Student: The target is a cyclic phosphodiesterase-like protein from Verrucomicrobiota, possibly just one domain of it, and the binder is a nanobody. How does the starting design sit on it?

Target: MTEHDPTAVLAYWLIPAEPTRSFFSSLIKELSERFDAPLFEPHLTIYSTSKGDQDAAEVLGRTFSVCEPFRLTVRDIEHSDELTKTLFVQFEPDRRLSEASDALRRASDRIDEYELNPHLSLIYQKIDPAVKSEVANSITLPFAEVTFDLAKAIVSPAQIKSRKDVEAWRVLAARPLRPHQVQ

Starting nanobody: QVQLVESVGGLVQPGDSLRLSCAASGPTLDSYSFAWFRQVPGKEREFVSHIYPQGFTLYADSVEGRFTISRDSAKRTVYLQMNTLAPEDTAAYYCAAHRRLLASPKVEGYWGSWGQGTLVTVSS

Tutor: It covers a helical stretch of the target and a neighbouring loop. Numbering each chain sequentially, the binder's CDR2 residues Y52, Q54, F56 and L58 gather around target F23 and P142. In CDR3, R100, L101 and L102 meet the helix around target E30, while P105 rests on target T140. Structures and effects alike come from a model's assessment of the interface, not from measurement.

Student: What does S104->K in CDR3 do?

Tutor: It comes out about level in the prediction. Serine only grazes target S138, whereas the longer lysine lies against it. That extra contact brings no clear benefit here, so the starting design remains the template, the best design so far and the one we build on.

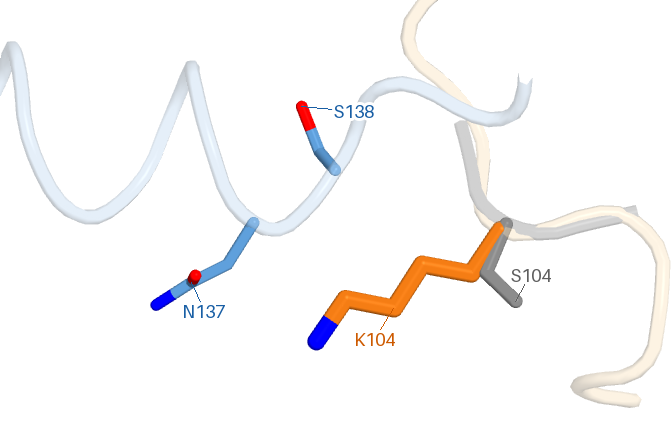
S104->K beside target N137 and S138, with the old side chain gray, the new one orange and target residues blue. Throughout, dashed lines are the polar contacts of just the one model drawn; only those that persist from model to model count as bonds in the text.

Student: And Y52->K, in CDR2?

Tutor: That variant is predicted to bind far worse. The tyrosine lies against target F23 and P142, but with lysine the model finds no reliable placement for the binder. A flexible, charged chain is probably a poor substitute for a ring on this nonpolar surface.

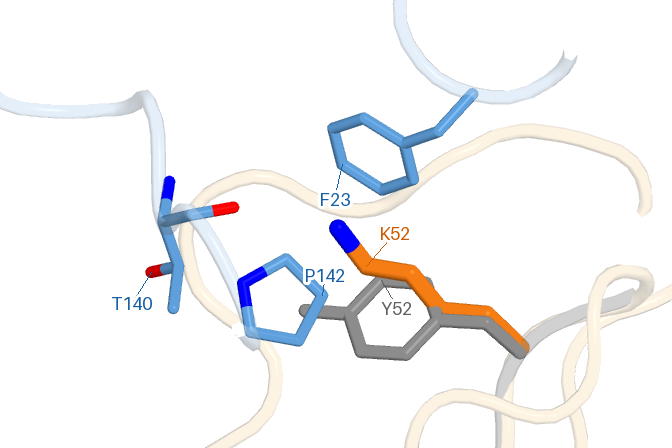
Y52->K laid onto the template's pose, with target F23, T140 and P142.

Student: How does L101->K fare?

Tutor: It underperforms badly in silico. Leucine nestles against target F23, S26 and L27, and its backbone hydrogen-bonds to E30. The lysine variant has no dependable pose, plausibly because it brings a charge into a largely hydrophobic spot.

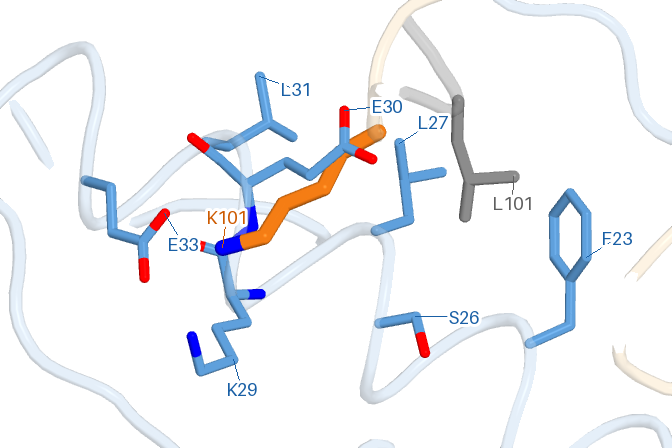
L101->K laid onto the template's pose, with target residues including F23, S26, L27 and E30.

Student: What about adding a hydroxyl with F56->Y?

Tutor: It comes out far behind in the prediction. Tyrosine keeps phenylalanine's contacts with target P19, T20, F23, P142 and F143, and adds hydrogen bonds to T20, including its backbone. The contacts don't explain the drop, though partly burying a polar group may cost more than those bonds repay.

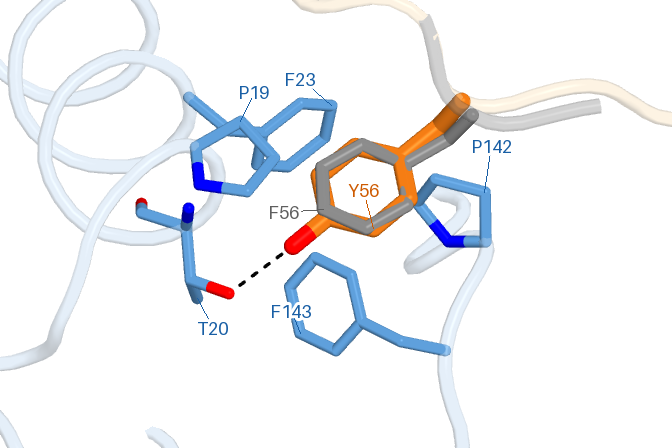
F56->Y among target P19, T20, F23, P142 and F143.

Student: What happens with Y52->V?

Tutor: Predicted binding is much worse, and the binder's placement becomes uncertain. Valine is nonpolar, but presumably too short to cover target F23 and P142 as the ring does.

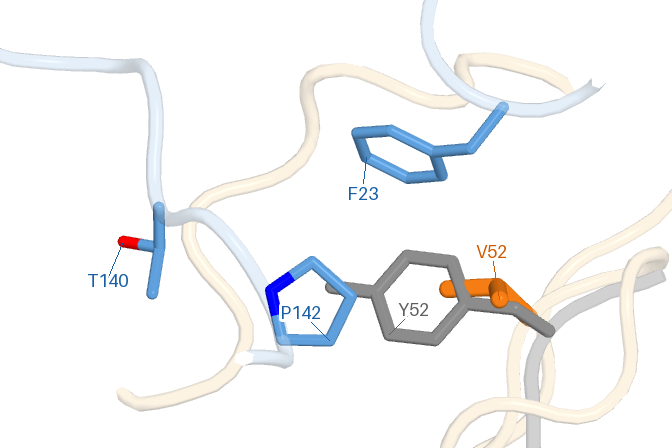
Y52->V near target F23, T140 and P142.

Student: And R100->S, in CDR3?

Tutor: It outperforms the template in silico and takes its place. Arginine leans on target E30, while serine hydrogen-bonds to it. Binder L102 loses its contact with target L27 and its backbone bond to E30, yet the design improves. A small hydrogen-bonding group may fit beside this glutamate better than a bulky one, even one of opposite charge.

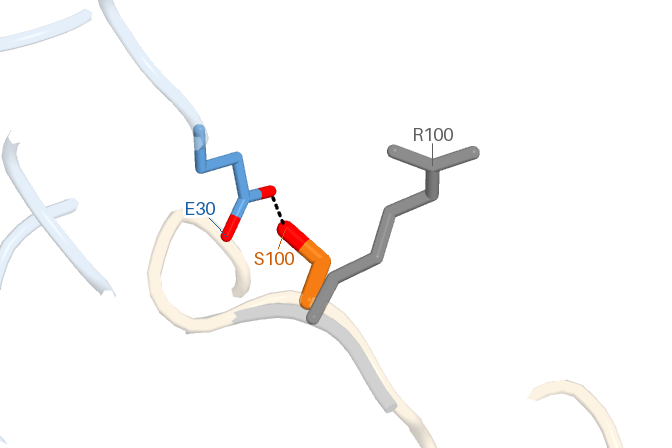
R100->S beside target E30.

Student: With S100 in place, what does Y52->L do?

Tutor: The variant falls far behind in the prediction. Leucine still reaches target F23 and P142, but other contacts vanish: binder F56 with F23, L58 with P142, and P105 with T140. This suggests that the tyrosine also helps seat the surrounding binder residues.

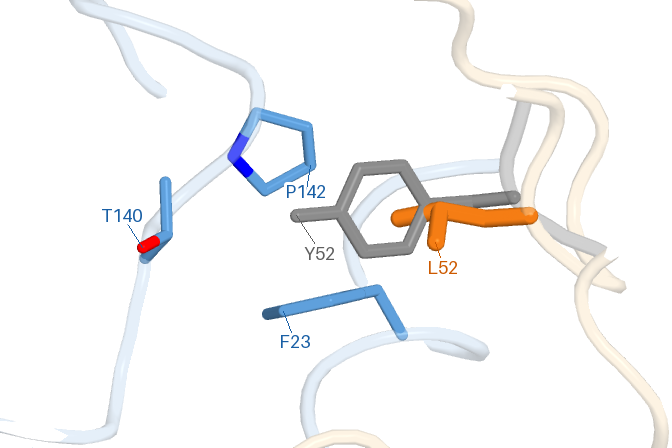
Y52->L with target F23, T140 and P142.

Student: How about P105->I?

Tutor: It performs much like the template in silico, so proline stays. Proline rests on target T140, which isoleucine only brushes, while binder L102 regains target L27. The two effects may offset each other.

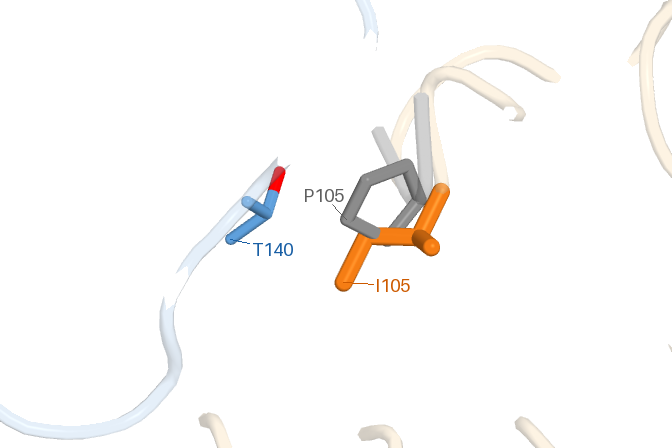
P105->I next to target T140.

Student: What does S104->K do on the current template?

Tutor: This time it is predicted to bind better, and it is carried forward. Serine skims target N137 and S138, whereas lysine settles against S138. The same contact brought no clear gain alongside R100, so the benefit seems to depend on S100, perhaps through a shift in how CDR3 sits.

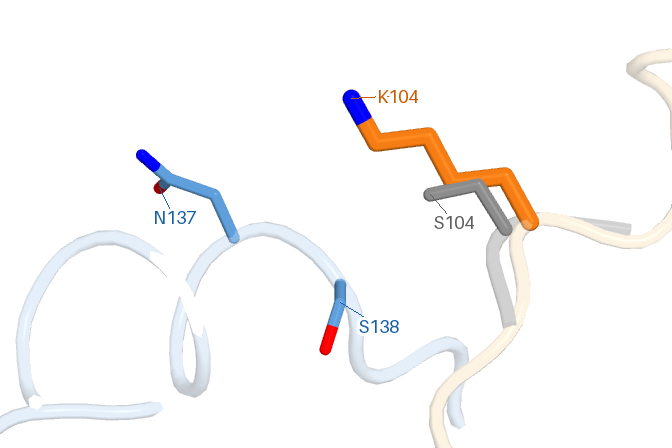
S104->K in the S100 background, with target N137 and S138.

Student: What is the result of F56->E?

Tutor: It underperforms by a wide margin in silico. Glutamate keeps contact with target P19, F23 and P142 but loses T20 and F143, and binder L101 parts from F23. Together with the tyrosine result, this suggests that the pocket prefers a wholly nonpolar side chain.

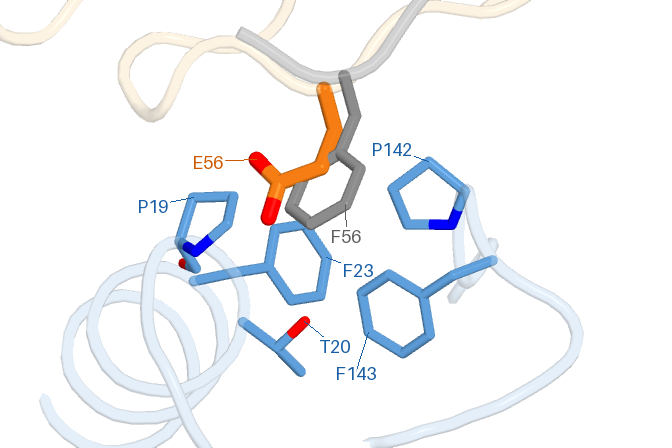
F56->E among target P19, T20, F23, P142 and F143.

Student: And L58->Y, also in CDR2?

Tutor: That comes out behind in the prediction. Leucine touches target P142, but tyrosine finds no lasting partner. Binder L102 also loses the backbone hydrogen bond it now makes to target S138, K104 leaves S138, and P105 leaves T140. The larger ring may disturb how the binder meets this side of the site.

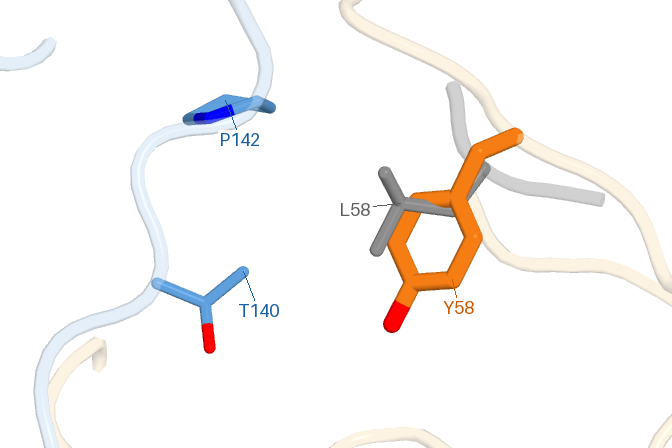
L58->Y near target T140 and P142.

Student: What follows from L102->G?

Tutor: It is predicted to bind much worse. Leucine fits against target E30, L31 and I139. Glycine keeps the backbone bond to S138 and adds one to E30, but has no side chain to fill that space. Backbone bonds apparently cannot make up for the lost packing, and the loop may also become floppier.

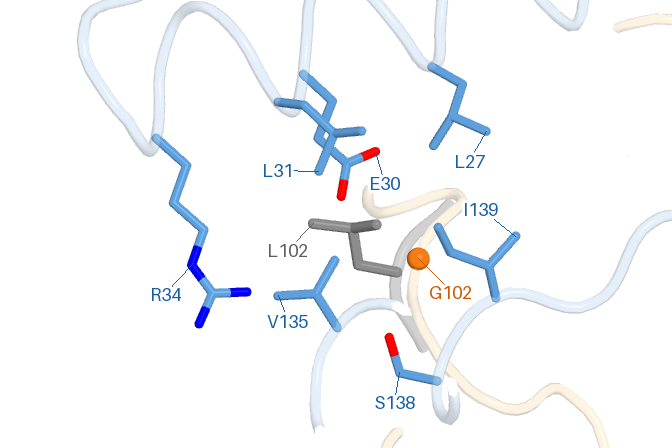
L102->G with target residues including E30, L31, S138 and I139.

Student: And the same residue in CDR2, with Y52->G?

Tutor: It underperforms heavily in silico, and the model cannot settle on a pose. Nothing is left of the ring that covers target F23 and P142, which probably removes a central support.

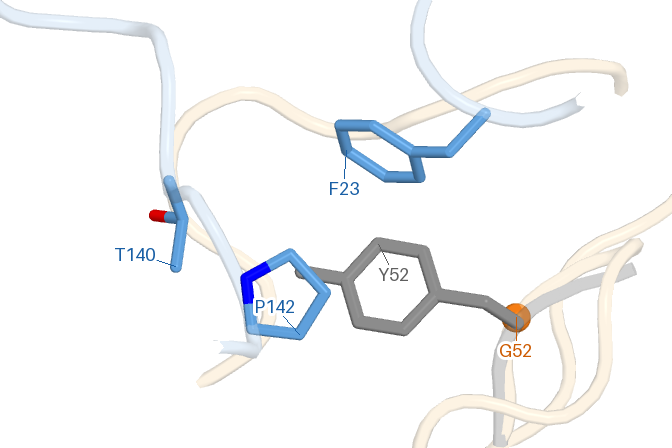
Y52->G laid onto the template's pose, with target F23, T140 and P142.

Student: How does Q54->L turn out?

Tutor: The variant is predicted to bind worse. Both side chains touch target S22 and F23, but leucine cannot make glutamine's hydrogen bond to S26, and binder F56 loses target T20. This position seems to benefit from a polar tip.

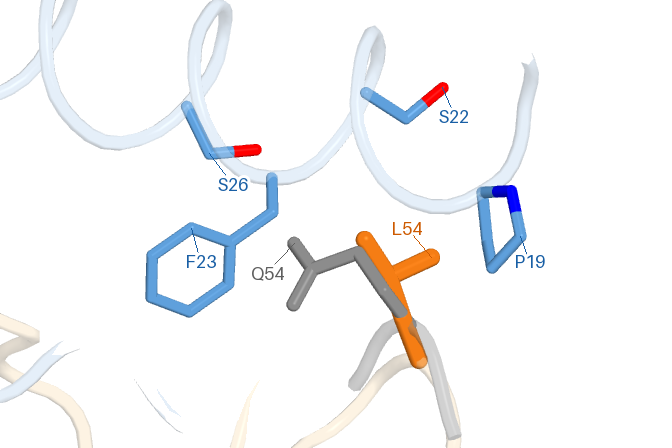
Q54->L with target P19, S22, F23 and S26.

Student: What about a different ring, Y52->H?

Tutor: It lands far behind in the prediction, with no trustworthy pose. Histidine is aromatic, but smaller and more polar than tyrosine. Taken together, the replacements suggest that target F23 and P142 need a large, flat, mostly nonpolar partner.

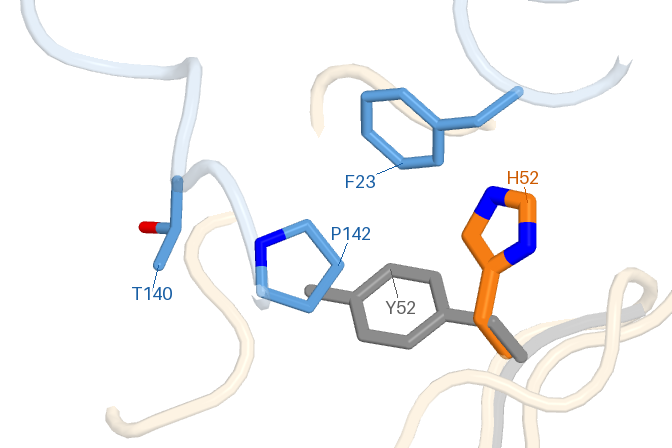
Y52->H laid onto the template's pose, with target F23, T140 and P142.

Student: What does W111->Y in CDR3 do?

Tutor: It comes out ahead in the prediction and becomes the template. Neither residue makes sustained contact with the target, so contacts don't explain the gain. An indirect effect on the shape of CDR3 is possible.

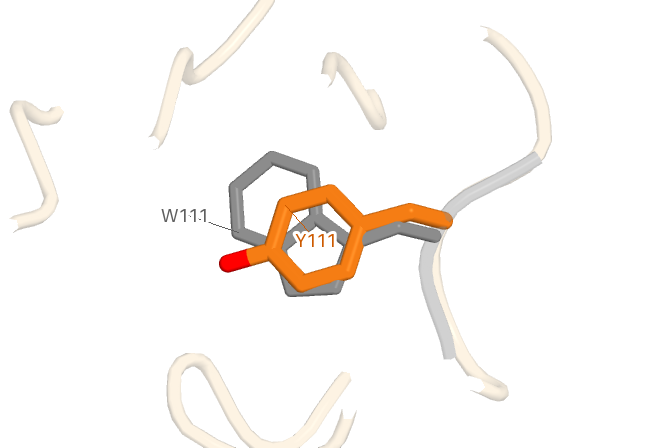
W111->Y, with no target residue close enough to be drawn.

Student: And L102->I?

Tutor: It ties roughly with the template in silico, so leucine stays. Isoleucine keeps target E30, L31 and I139 and adds V135. Its own backbone bond to target S138 is gone, but neighbouring binder A103 forms one with the S138 backbone. Given the glycine result, hydrophobic bulk seems to matter more here than exact branching.

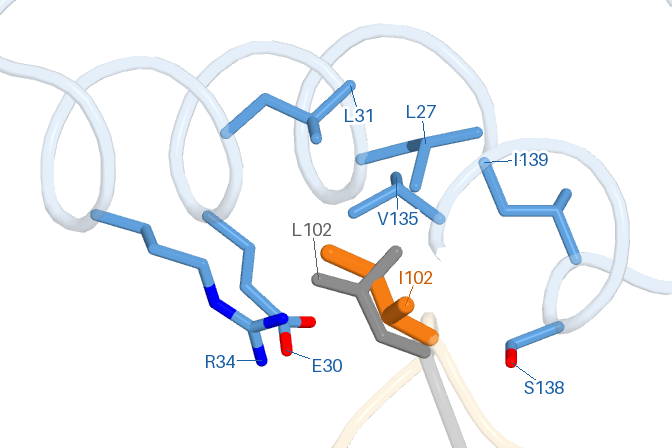
L102->I with target residues including E30, L31, V135, S138 and I139.

Student: Which design is best overall?

Tutor: The one carrying R100->S, S104->K and W111->Y. It is predicted to bind far better than the starting design, and its modelled interface is confident.

Final nanobody: QVQLVESVGGLVQPGDSLRLSCAASGPTLDSYSFAWFRQVPGKEREFVSHIYPQGFTLYADSVEGRFTISRDSAKRTVYLQMNTLAPEDTAAYYCAAHRSLLAKPKVEGYYGSWGQGTLVTVSS

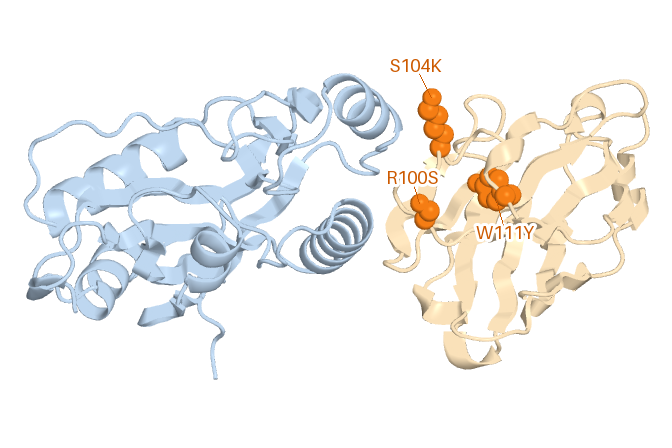
The whole final complex, with the target pale blue, the binder pale orange and the side chains that differ from the start as orange spheres.

Student: So what does this target want from a binder?

Tutor: The predictions favor a nonpolar core around target F23 and P142, supplied by tyrosine at binder position 52, phenylalanine at 56, and leucines at 58 and 101. Position 102 needs hydrophobic bulk, leucine or isoleucine, against target L31 and I139. Around that core, they favor glutamine at 54 bonding to target S26, serine at 100 bonding to target E30 and, with that serine present, lysine at 104 against target S138. Position 105 accepts proline or isoleucine, and tyrosine is preferred to tryptophan at 111, away from the contact surface.

They argue against charge at 52, 56 or 101, a smaller side chain at 52, glycine at 102, tyrosine at 58 and losing the polar tip at 54. Even a hydroxyl at 56 is disfavored, despite the hydrogen bonds it adds.